A minibinder against dihydrofolate reductase

The binder covered a surface of gammaproteobacterial dihydrofolate reductase where nonpolar side chains lay among charged and polar groups. It had 65 residues, with three helices resting against the enzyme and an acidic tail extending from the third. All structures and binding outcomes described here came from computational prediction, not from measurement.

Target sequence: MKCSCFIATSVDGYIATADDSVEWLTTSGKQGVDLGVNADMGFNYYLDTVDCMIMGRKCLEKLASFKLSAEQWPYRDLRIIALTSSLSQVPEGLPAPIELHSGDIQLLVKQLEQDGFKHAYIDGGATITGFLNKQLLNEITTTQAPILLGSGKPLFGLMSKSVAVVNPRAIVYDNDFVQISYTLSYHHN

Starting binder sequence: MNIMQELSEFMRENPHASAEDIIEKFKEIVEEFIERTTDPAERKQAMNALKLLVPQLVGAADDDD

Folding the sequences together gives this model.
Amino acid sequence: MKCSCFIATSVDGYIATADDSVEWLTTSGKQGVDLGVNADMGFNYYLDTVDCMIMGRKCLEKLASFKLSAEQWPYRDLRIIALTSSLSQVPEGLPAPIELHSGDIQLLVKQLEQDGFKHAYIDGGATITGFLNKQLLNEITTTQAPILLGSGKPLFGLMSKSVAVVNPRAIVYDNDFVQISYTLSYHHN
Amino acid sequence: MNIMQELSEFMRENPHASAEDIIEKFKEIVEEFIERTTDPAERKQAMNALKLLVPQLVGAADDDD
Repeated sequence: MKCSCFIATSVDGYIATADDSVEWLTTSGKQGVDLGVNADMGFNYYLDTVDCMIMGRKCLEKLASFKLSAEQWPYRDLRIIALTSSLSQVPEGLPAPIELHSGDIQLLVKQLEQDGFKHAYIDGGATITGFLNKQLLNEITTTQAPILLGSGKPLFGLMSKSVAVVNPRAIVYDNDFVQISYTLSYHHN
Repeated sequence: MNIMQELSEFMRENPHASAEDIIEKFKEIVEEFIERTTDPAERKQAMNALKLLVPQLVGAADDDD
């Protein structure tokens, strides 16, 4: 099964300020630019490629806090699994079913593959790093806002070792955002 | 109106707004726009703007316990 991420960062690799602010995603770049067919910066195309989603506990809790209606729900009909060892029940306020998983993420991925899933959307910086450290992440797509934050919450946390990336693809948007995709290469030594 | 410009102005005026405050404000902006707009394509674009912002705020929240 393919596992990938699709996430916005600053140029210097942060996903949020230290106080969890993301305002720089809306206030940076050229304002008033009509991106036309690229208005979503590829997010809808990416959602067409995935058939399940895995997110961290704090992602789940944040999502629930937004109290979205079914019309406002961004994840279509994806099967969604939230990784947690502390929650016993899915929080209230979600218009779609979400499953909880505690335990080995390698076993989760194997079970999803056996169930016929082909491509998982992995969300949250710590969850993405966990998949990377287990050699389960196959592709990274980052959309860089044209700002240097200088500090904040990095996309990647502690990694057990460096990982090579190959097969770059890049899109430069007219509002100065840059999207870069890589395949991860886990060499067997 | 330009719903992204309205959101950006709110965020500049409220630099300590939480993700929940930002989403609640943008829900209001989008809802008001949809109520004034008769074009189905513009209504869809406004709702899609909300749907694109949500994953950005969700993804930023994960600091694995």

Each trial mutated the parent, meaning the best binder up to that point, and was compared with it. Residues belong to the binder unless marked as the target's.

Trial 1. Gln5 to Glu, Leu57 to Phe, Asp63 to Asn and Asp64 to His were together predicted to be helpful. In helix 3, the larger Phe57 kept leucine's contacts with target Val22 and Phe66 and added target Leu25 and Thr26. In the tail, Asn63 traded a salt bridge to target Lys58 for hydrogen bonds to target Asp20 and Lys153. Asp64 had only rested on target Ala126, whereas His64 hydrogen-bonded to target Thr129 and the backbone of target Gly125, Leu155 and Gly157. Position 5 had no lasting contact before or after, so the other changes probably mattered more, though none was isolated. All four were carried forward.

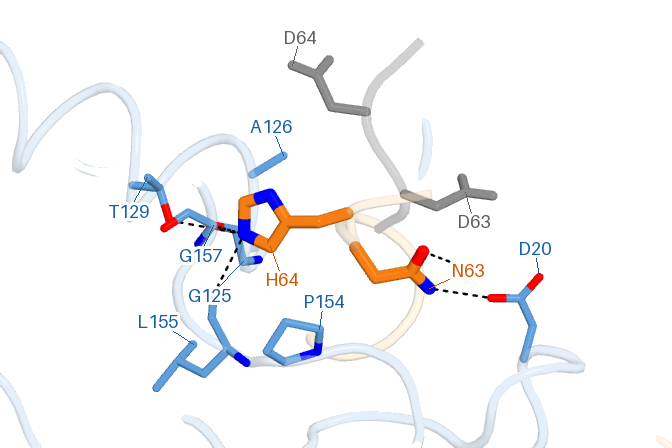
Asp64 to His and Asp63 to Asn near target Asp20, Gly125, Thr129 and Leu155, with the old binder overlaid on the new pose, old side chains gray, new ones orange and target residues blue. Throughout, dashed lines are the polar contacts of just the one model drawn; only those that persist from model to model count as bonds in the text.

Trial 2. With Glu20 to Asn and Lys27 to Leu, both in helix 2, the modelled interface deteriorated sharply. Glu20 had formed a salt bridge with target Lys62 and a hydrogen bond with target Ser65, while Asn20 only hydrogen-bonded to that lysine. Leu27 lay against target Phe66 and Leu68 but could not replace lysine's hydrogen bonds to the backbone of target Phe66 and Lys67. Either polar loss may have been responsible.

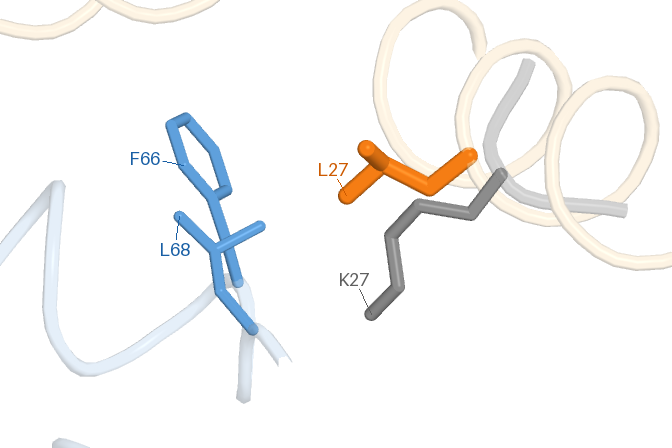
Lys27 to Leu beside target Phe66 and Leu68, with the old binder overlaid on the new pose.

Trial 3. Lys27 to Met with Asn48 to Ser was expected to give a much weaker binder. Like leucine, methionine exchanged the backbone hydrogen bonds for nonpolar contact with target Phe66 and Leu68. In helix 3, Ser48 touched target Ala39 but lost asparagine's hydrogen bond to target Asn44. The repeated result suggested that the amine of Lys27 mattered, although it was never changed alone.

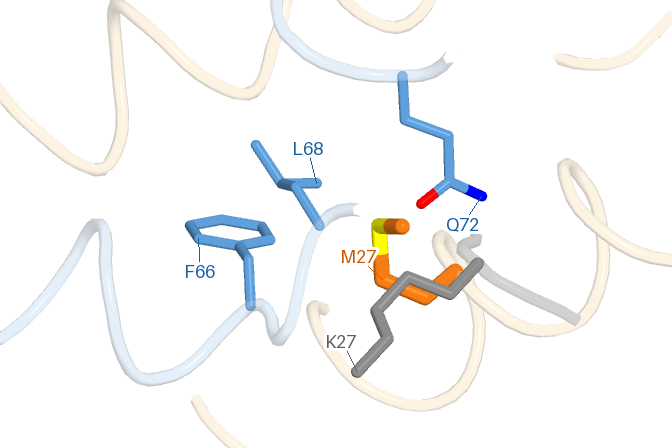
Lys27 to Met near target Phe66, Leu68 and Gln72, with the old binder overlaid on the new pose.

Trial 4. Leu53 to Ile and Phe57 to Tyr were predicted to be harmless but brought no gain, so the parent stayed. Both helix 3 positions drew back from target Thr26, and Tyr57 also lost target Leu25. It still met target Val22 and Phe66, which may have been enough.

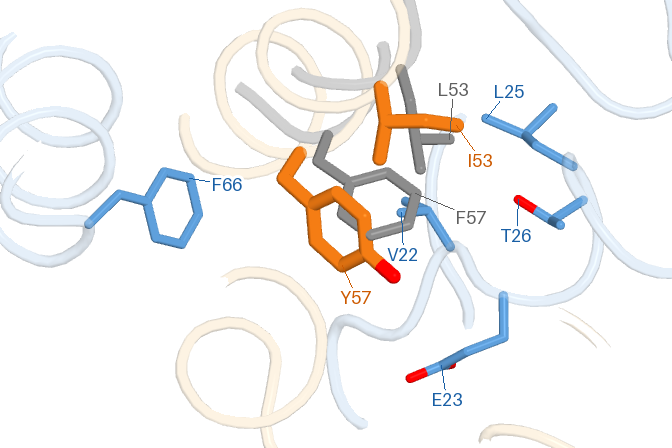
Phe57 to Tyr and Leu53 to Ile among target Val22, Leu25, Thr26 and Phe66.

Trial 5. After Met11 to Val and Leu52 to Trp, the modelled interface improved. Neither position changed partners: Val11 in helix 1 lay against target Glu23 and Thr27, and Trp52 in helix 3 against target Asp40 and Met41. Nearby in helix 1, Ser8 and Arg12 gained hydrogen bonds to the backbone of target Thr26 and Thr27, respectively. The smaller valine may have let that helix settle, or tryptophan may have covered more surface. Both mutations entered the parent.

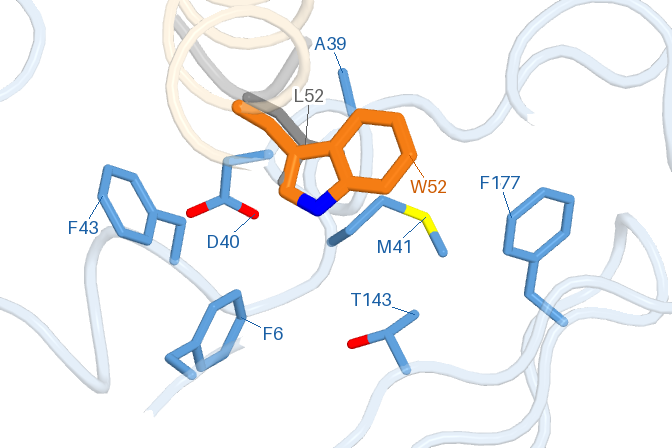
Leu52 to Trp near target Asp40, Met41 and Phe43.

Trial 6. Met4 to Trp and Glu5 to Thr left the modelled interface about as good as the parent's. Met4 had only grazed target Thr26, and Trp4 found no steady partner. Thr5 gave up a hydrogen bond to the backbone of target Gly32, suggesting that the start of helix 1 contributed little.

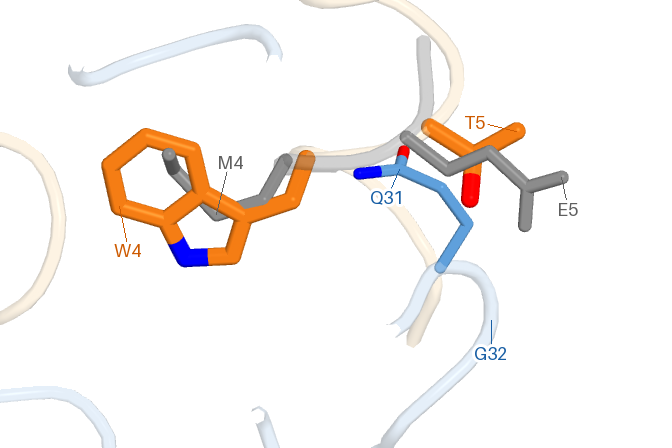
Glu5 to Thr and Met4 to Trp with target Gln31 and Gly32.

Trial 7. Asn2 to Asp and Glu5 to Met were predicted to be neutral. Position 2, in the opening loop, lost a faint contact with target Gly32. Met5 rested on that glycine instead of hydrogen-bonding to it, so the bond again appeared dispensable.

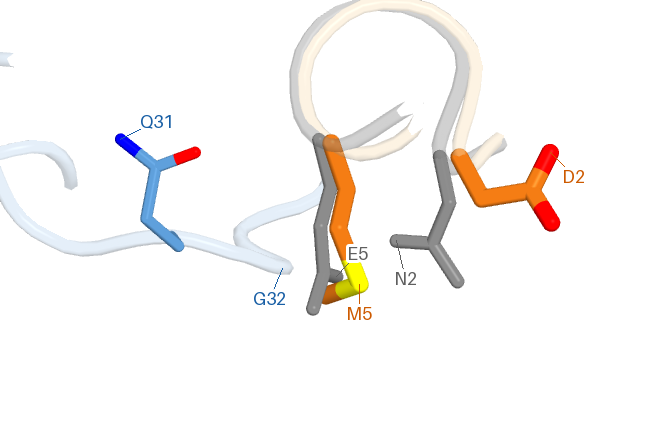
Glu5 to Met and Asn2 to Asp with target Gln31 and Gly32.

Trial 8. Ile23 to Glu and Leu50 to Tyr were predicted to be very harmful. In helix 2, Glu23 kept contact with target Phe66 and gained a salt bridge to target Lys62. In helix 3, Tyr50 reached target Leu68 as well as Gln72. Ala19, however, lost target Phe66. The cost of placing a charge against that aromatic ring, or of fitting a bulkier residue at position 50, may have outweighed the new contacts.

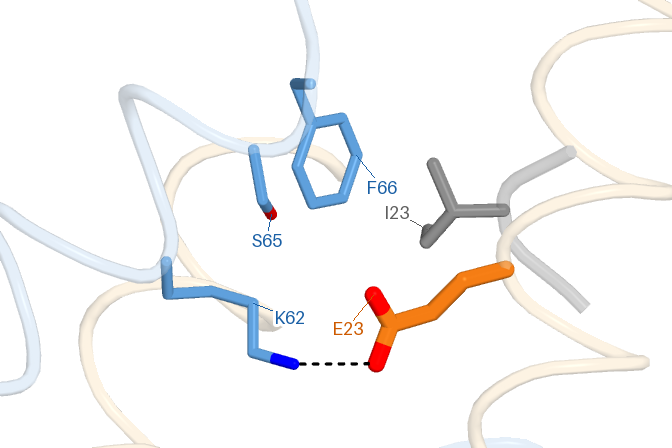
Ile23 to Glu near target Lys62, Ser65 and Phe66, with the old binder overlaid on the new pose.

Trial 9. The variant with Arg12 to Gln and Ala49 to Ile was expected to bind about as well as the parent. Gln12 lost arginine's hydrogen bond to the backbone of target Thr27, while Ile49 in helix 3 made fuller contact with target Ala39. The effects may have cancelled, or both may have been small.

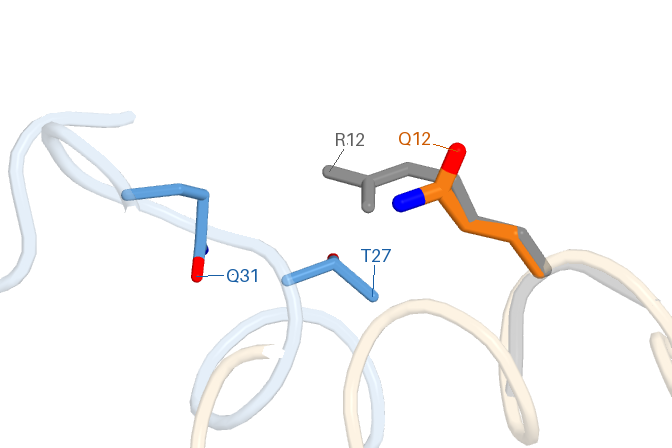
Arg12 to Gln beside target Thr27 and Gln31.

Trial 10. Glu5 to Lys, Glu20 to Met, Leu50 to Phe and Gly59 to Leu made the modelled interface deteriorate. Lys5 lost the bond to target Gly32, Met20 lost the polar links to target Lys62 and Ser65, and Phe50 added target Leu68. Late in helix 3, Leu59 pressed against target Ile7, Ile15 and Gly124, which glycine had only brushed. Crowding there or the missing charge at position 20 could explain the result, but the trial did not separate them.

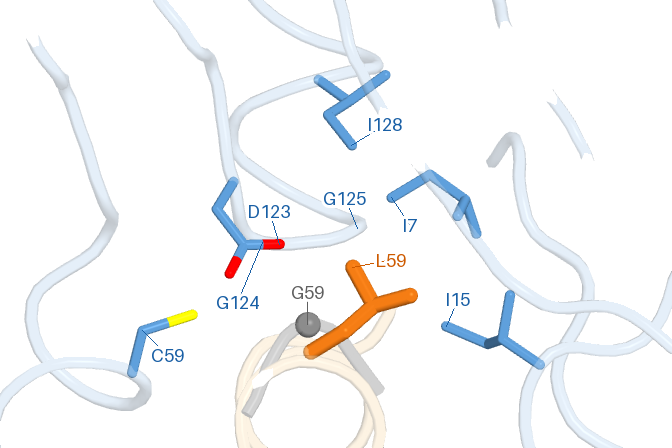
Gly59 to Leu among target Ile7, Ile15, Cys59 and Gly124.

Trial 11. Pro55 to Leu, Val58 to Tyr, Asp62 to Tyr and His64 to Thr were expected to produce a far weaker binder. In helix 3, Leu55 lost proline's contacts with target Pro74 and Tyr75, while Tyr58 gained hydrogen bonds to target Tyr75 and Asp123. In the tail, Tyr62 forfeited the bonds to target Gly125, Ala126 and Thr127, and Thr64 kept none of histidine's network. Undoing the tail's hydrogen bonds was a plausible cause, though the helix changes could also have contributed.

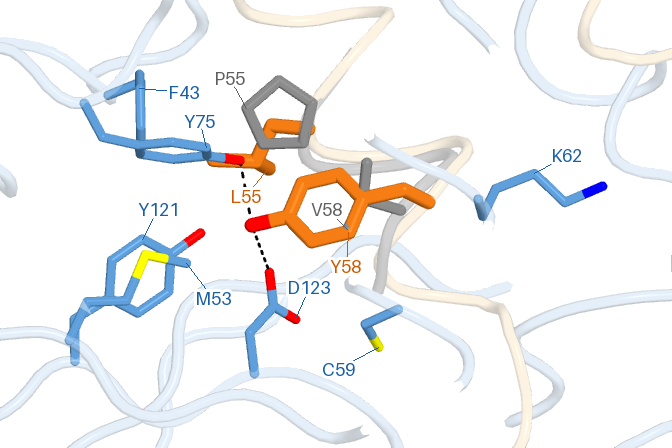
Val58 to Tyr and Pro55 to Leu near target Phe43, Tyr75, Tyr121 and Asp123.

Trial 12. Combining Ser8 to Glu, Arg12 to Leu, Lys27 to Glu and Val58 to Tyr was predicted to be severely harmful. Positions 8, 12 and 27 all lost hydrogen bonds to the target backbone, although Glu8 found one with target Gln31. Tyr58 again bonded to target Tyr75 and Asp123, but lost valine's contact with target Phe66. Glutamate cannot donate hydrogen bonds as Lys27 had, and tyrosine may have been too large for valine's site.

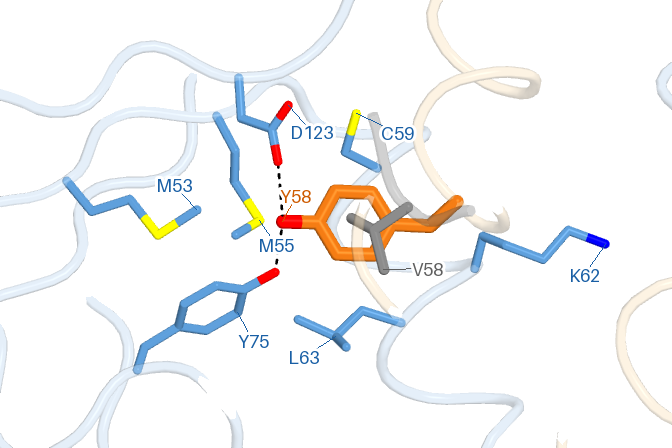
Val58 to Tyr among target Cys59, Leu63, Tyr75 and Asp123.

Trial 13. With Ser8 to Gly, Glu20 to Lys, Ile23 to Val and Leu50 to Val, the modelled interface deteriorated greatly. Lys20 made no stable contact, plausibly because target Lys62 now repelled it. Gly8 lost the bond to target Thr26, and Val50 scarcely reached target Gln72. Val23 still touched target Phe66, but that residue lost its contact with Ala19 and its hydrogen bond from Lys27, suggesting that helix 2 had shifted.

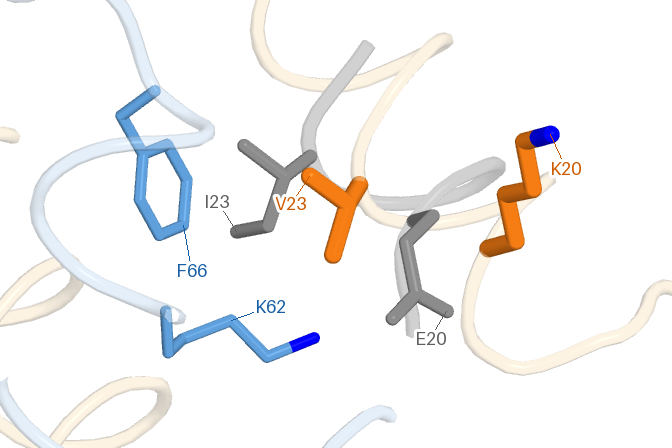
Glu20 to Lys and Ile23 to Val near target Lys62 and Phe66, with the old binder overlaid on the new pose.

Trial 14. Glu31 to Leu and Phe57 to Ile were predicted to be harmless, without benefit. Leu31 in helix 2 dropped a hydrogen bond to target Gln72. Like tyrosine earlier, Ile57 kept target Val22 and Phe66 while losing target Leu25 and Thr26, so an aromatic ring did not appear necessary.

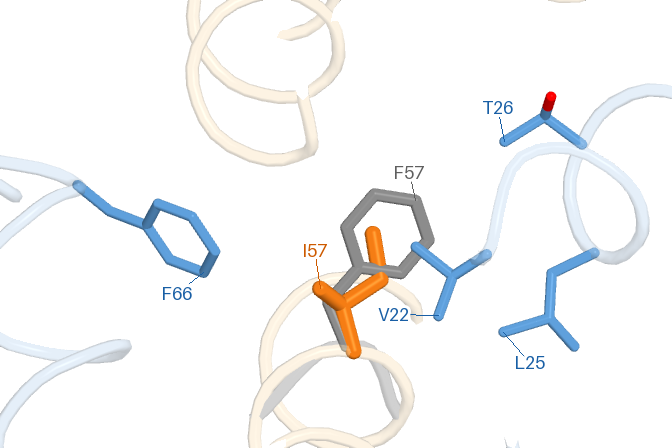
Phe57 to Ile among target Val22, Leu25, Thr26 and Phe66.

Trial 15. Glu5 to Leu and Arg12 to Gln made no appreciable difference to predicted binding. Hydrogen bonds to the backbone of target Gly32 and Thr27 gave way to glancing contacts, further evidence that these helix 1 positions were tolerant.

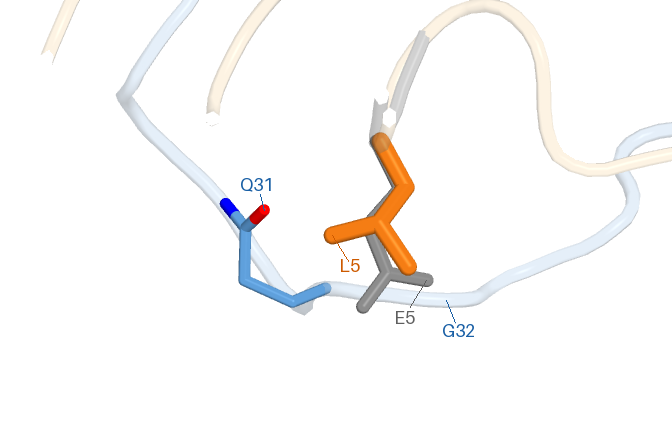
Glu5 to Leu beside target Gln31 and Gly32.

Trial 16. Ser8 to Ala with His64 to Asn was expected to give neither a stronger nor a weaker binder. Ala8 lost the bond to the backbone of target Thr26. Asn64 covered less of the target than histidine but kept the hydrogen bonds to target Gly125, Leu155 and Thr129, which may explain why it was tolerated.

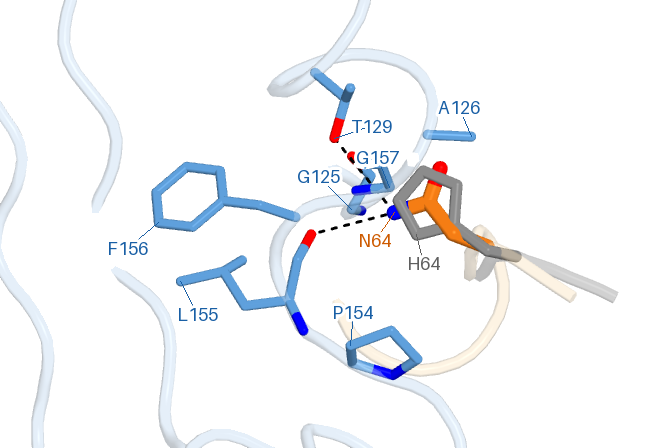
His64 to Asn near target Gly125, Thr129, Leu155 and Gly157.

The best design overall came from trial 5, and its interface was predicted with confidence. It carried Gln5 to Glu, Met11 to Val, Leu52 to Trp, Leu57 to Phe, Asp63 to Asn and Asp64 to His.

Final binder sequence: MNIMEELSEFVRENPHASAEDIIEKFKEIVEEFIERTTDPAERKQAMNALKWLVPQFVGAADNHD

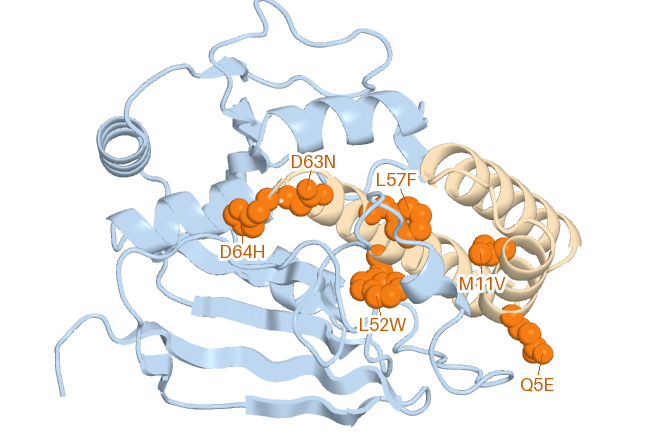
The final complex, with the target pale blue, the binder pale orange and side chains that differ from the start as orange spheres.

The predictions favored a binder that surrounded target Phe66 with nonpolar side chains: Ala19, Ile23, Val54, a compact Val58, and Phe, Tyr or Ile at position 57. At the edge of that patch, they favored an acid at position 20 facing target Lys62 and a lysine at position 27 donating to the target backbone. Pro55 sat against target Phe43, Pro74 and Tyr75, and Val11 and Trp52 were favored as a pair. In the tail, the preferred side chains formed hydrogen bonds: Asp62, Asn63, and His or Asn at position 64. Positions 2, 4, 5, 8, 12 and 31 tolerated change.

Because mutations always came in groups, the warnings remain inferences. The predictions disfavored designs that replaced Glu20 or Lys27, put a charge at position 23, changed the size of Leu50, added bulk at position 58 or 59, or gave up Pro55 along with the tail's hydrogen bonds. In those designs, new contacts did not make up for the disruption.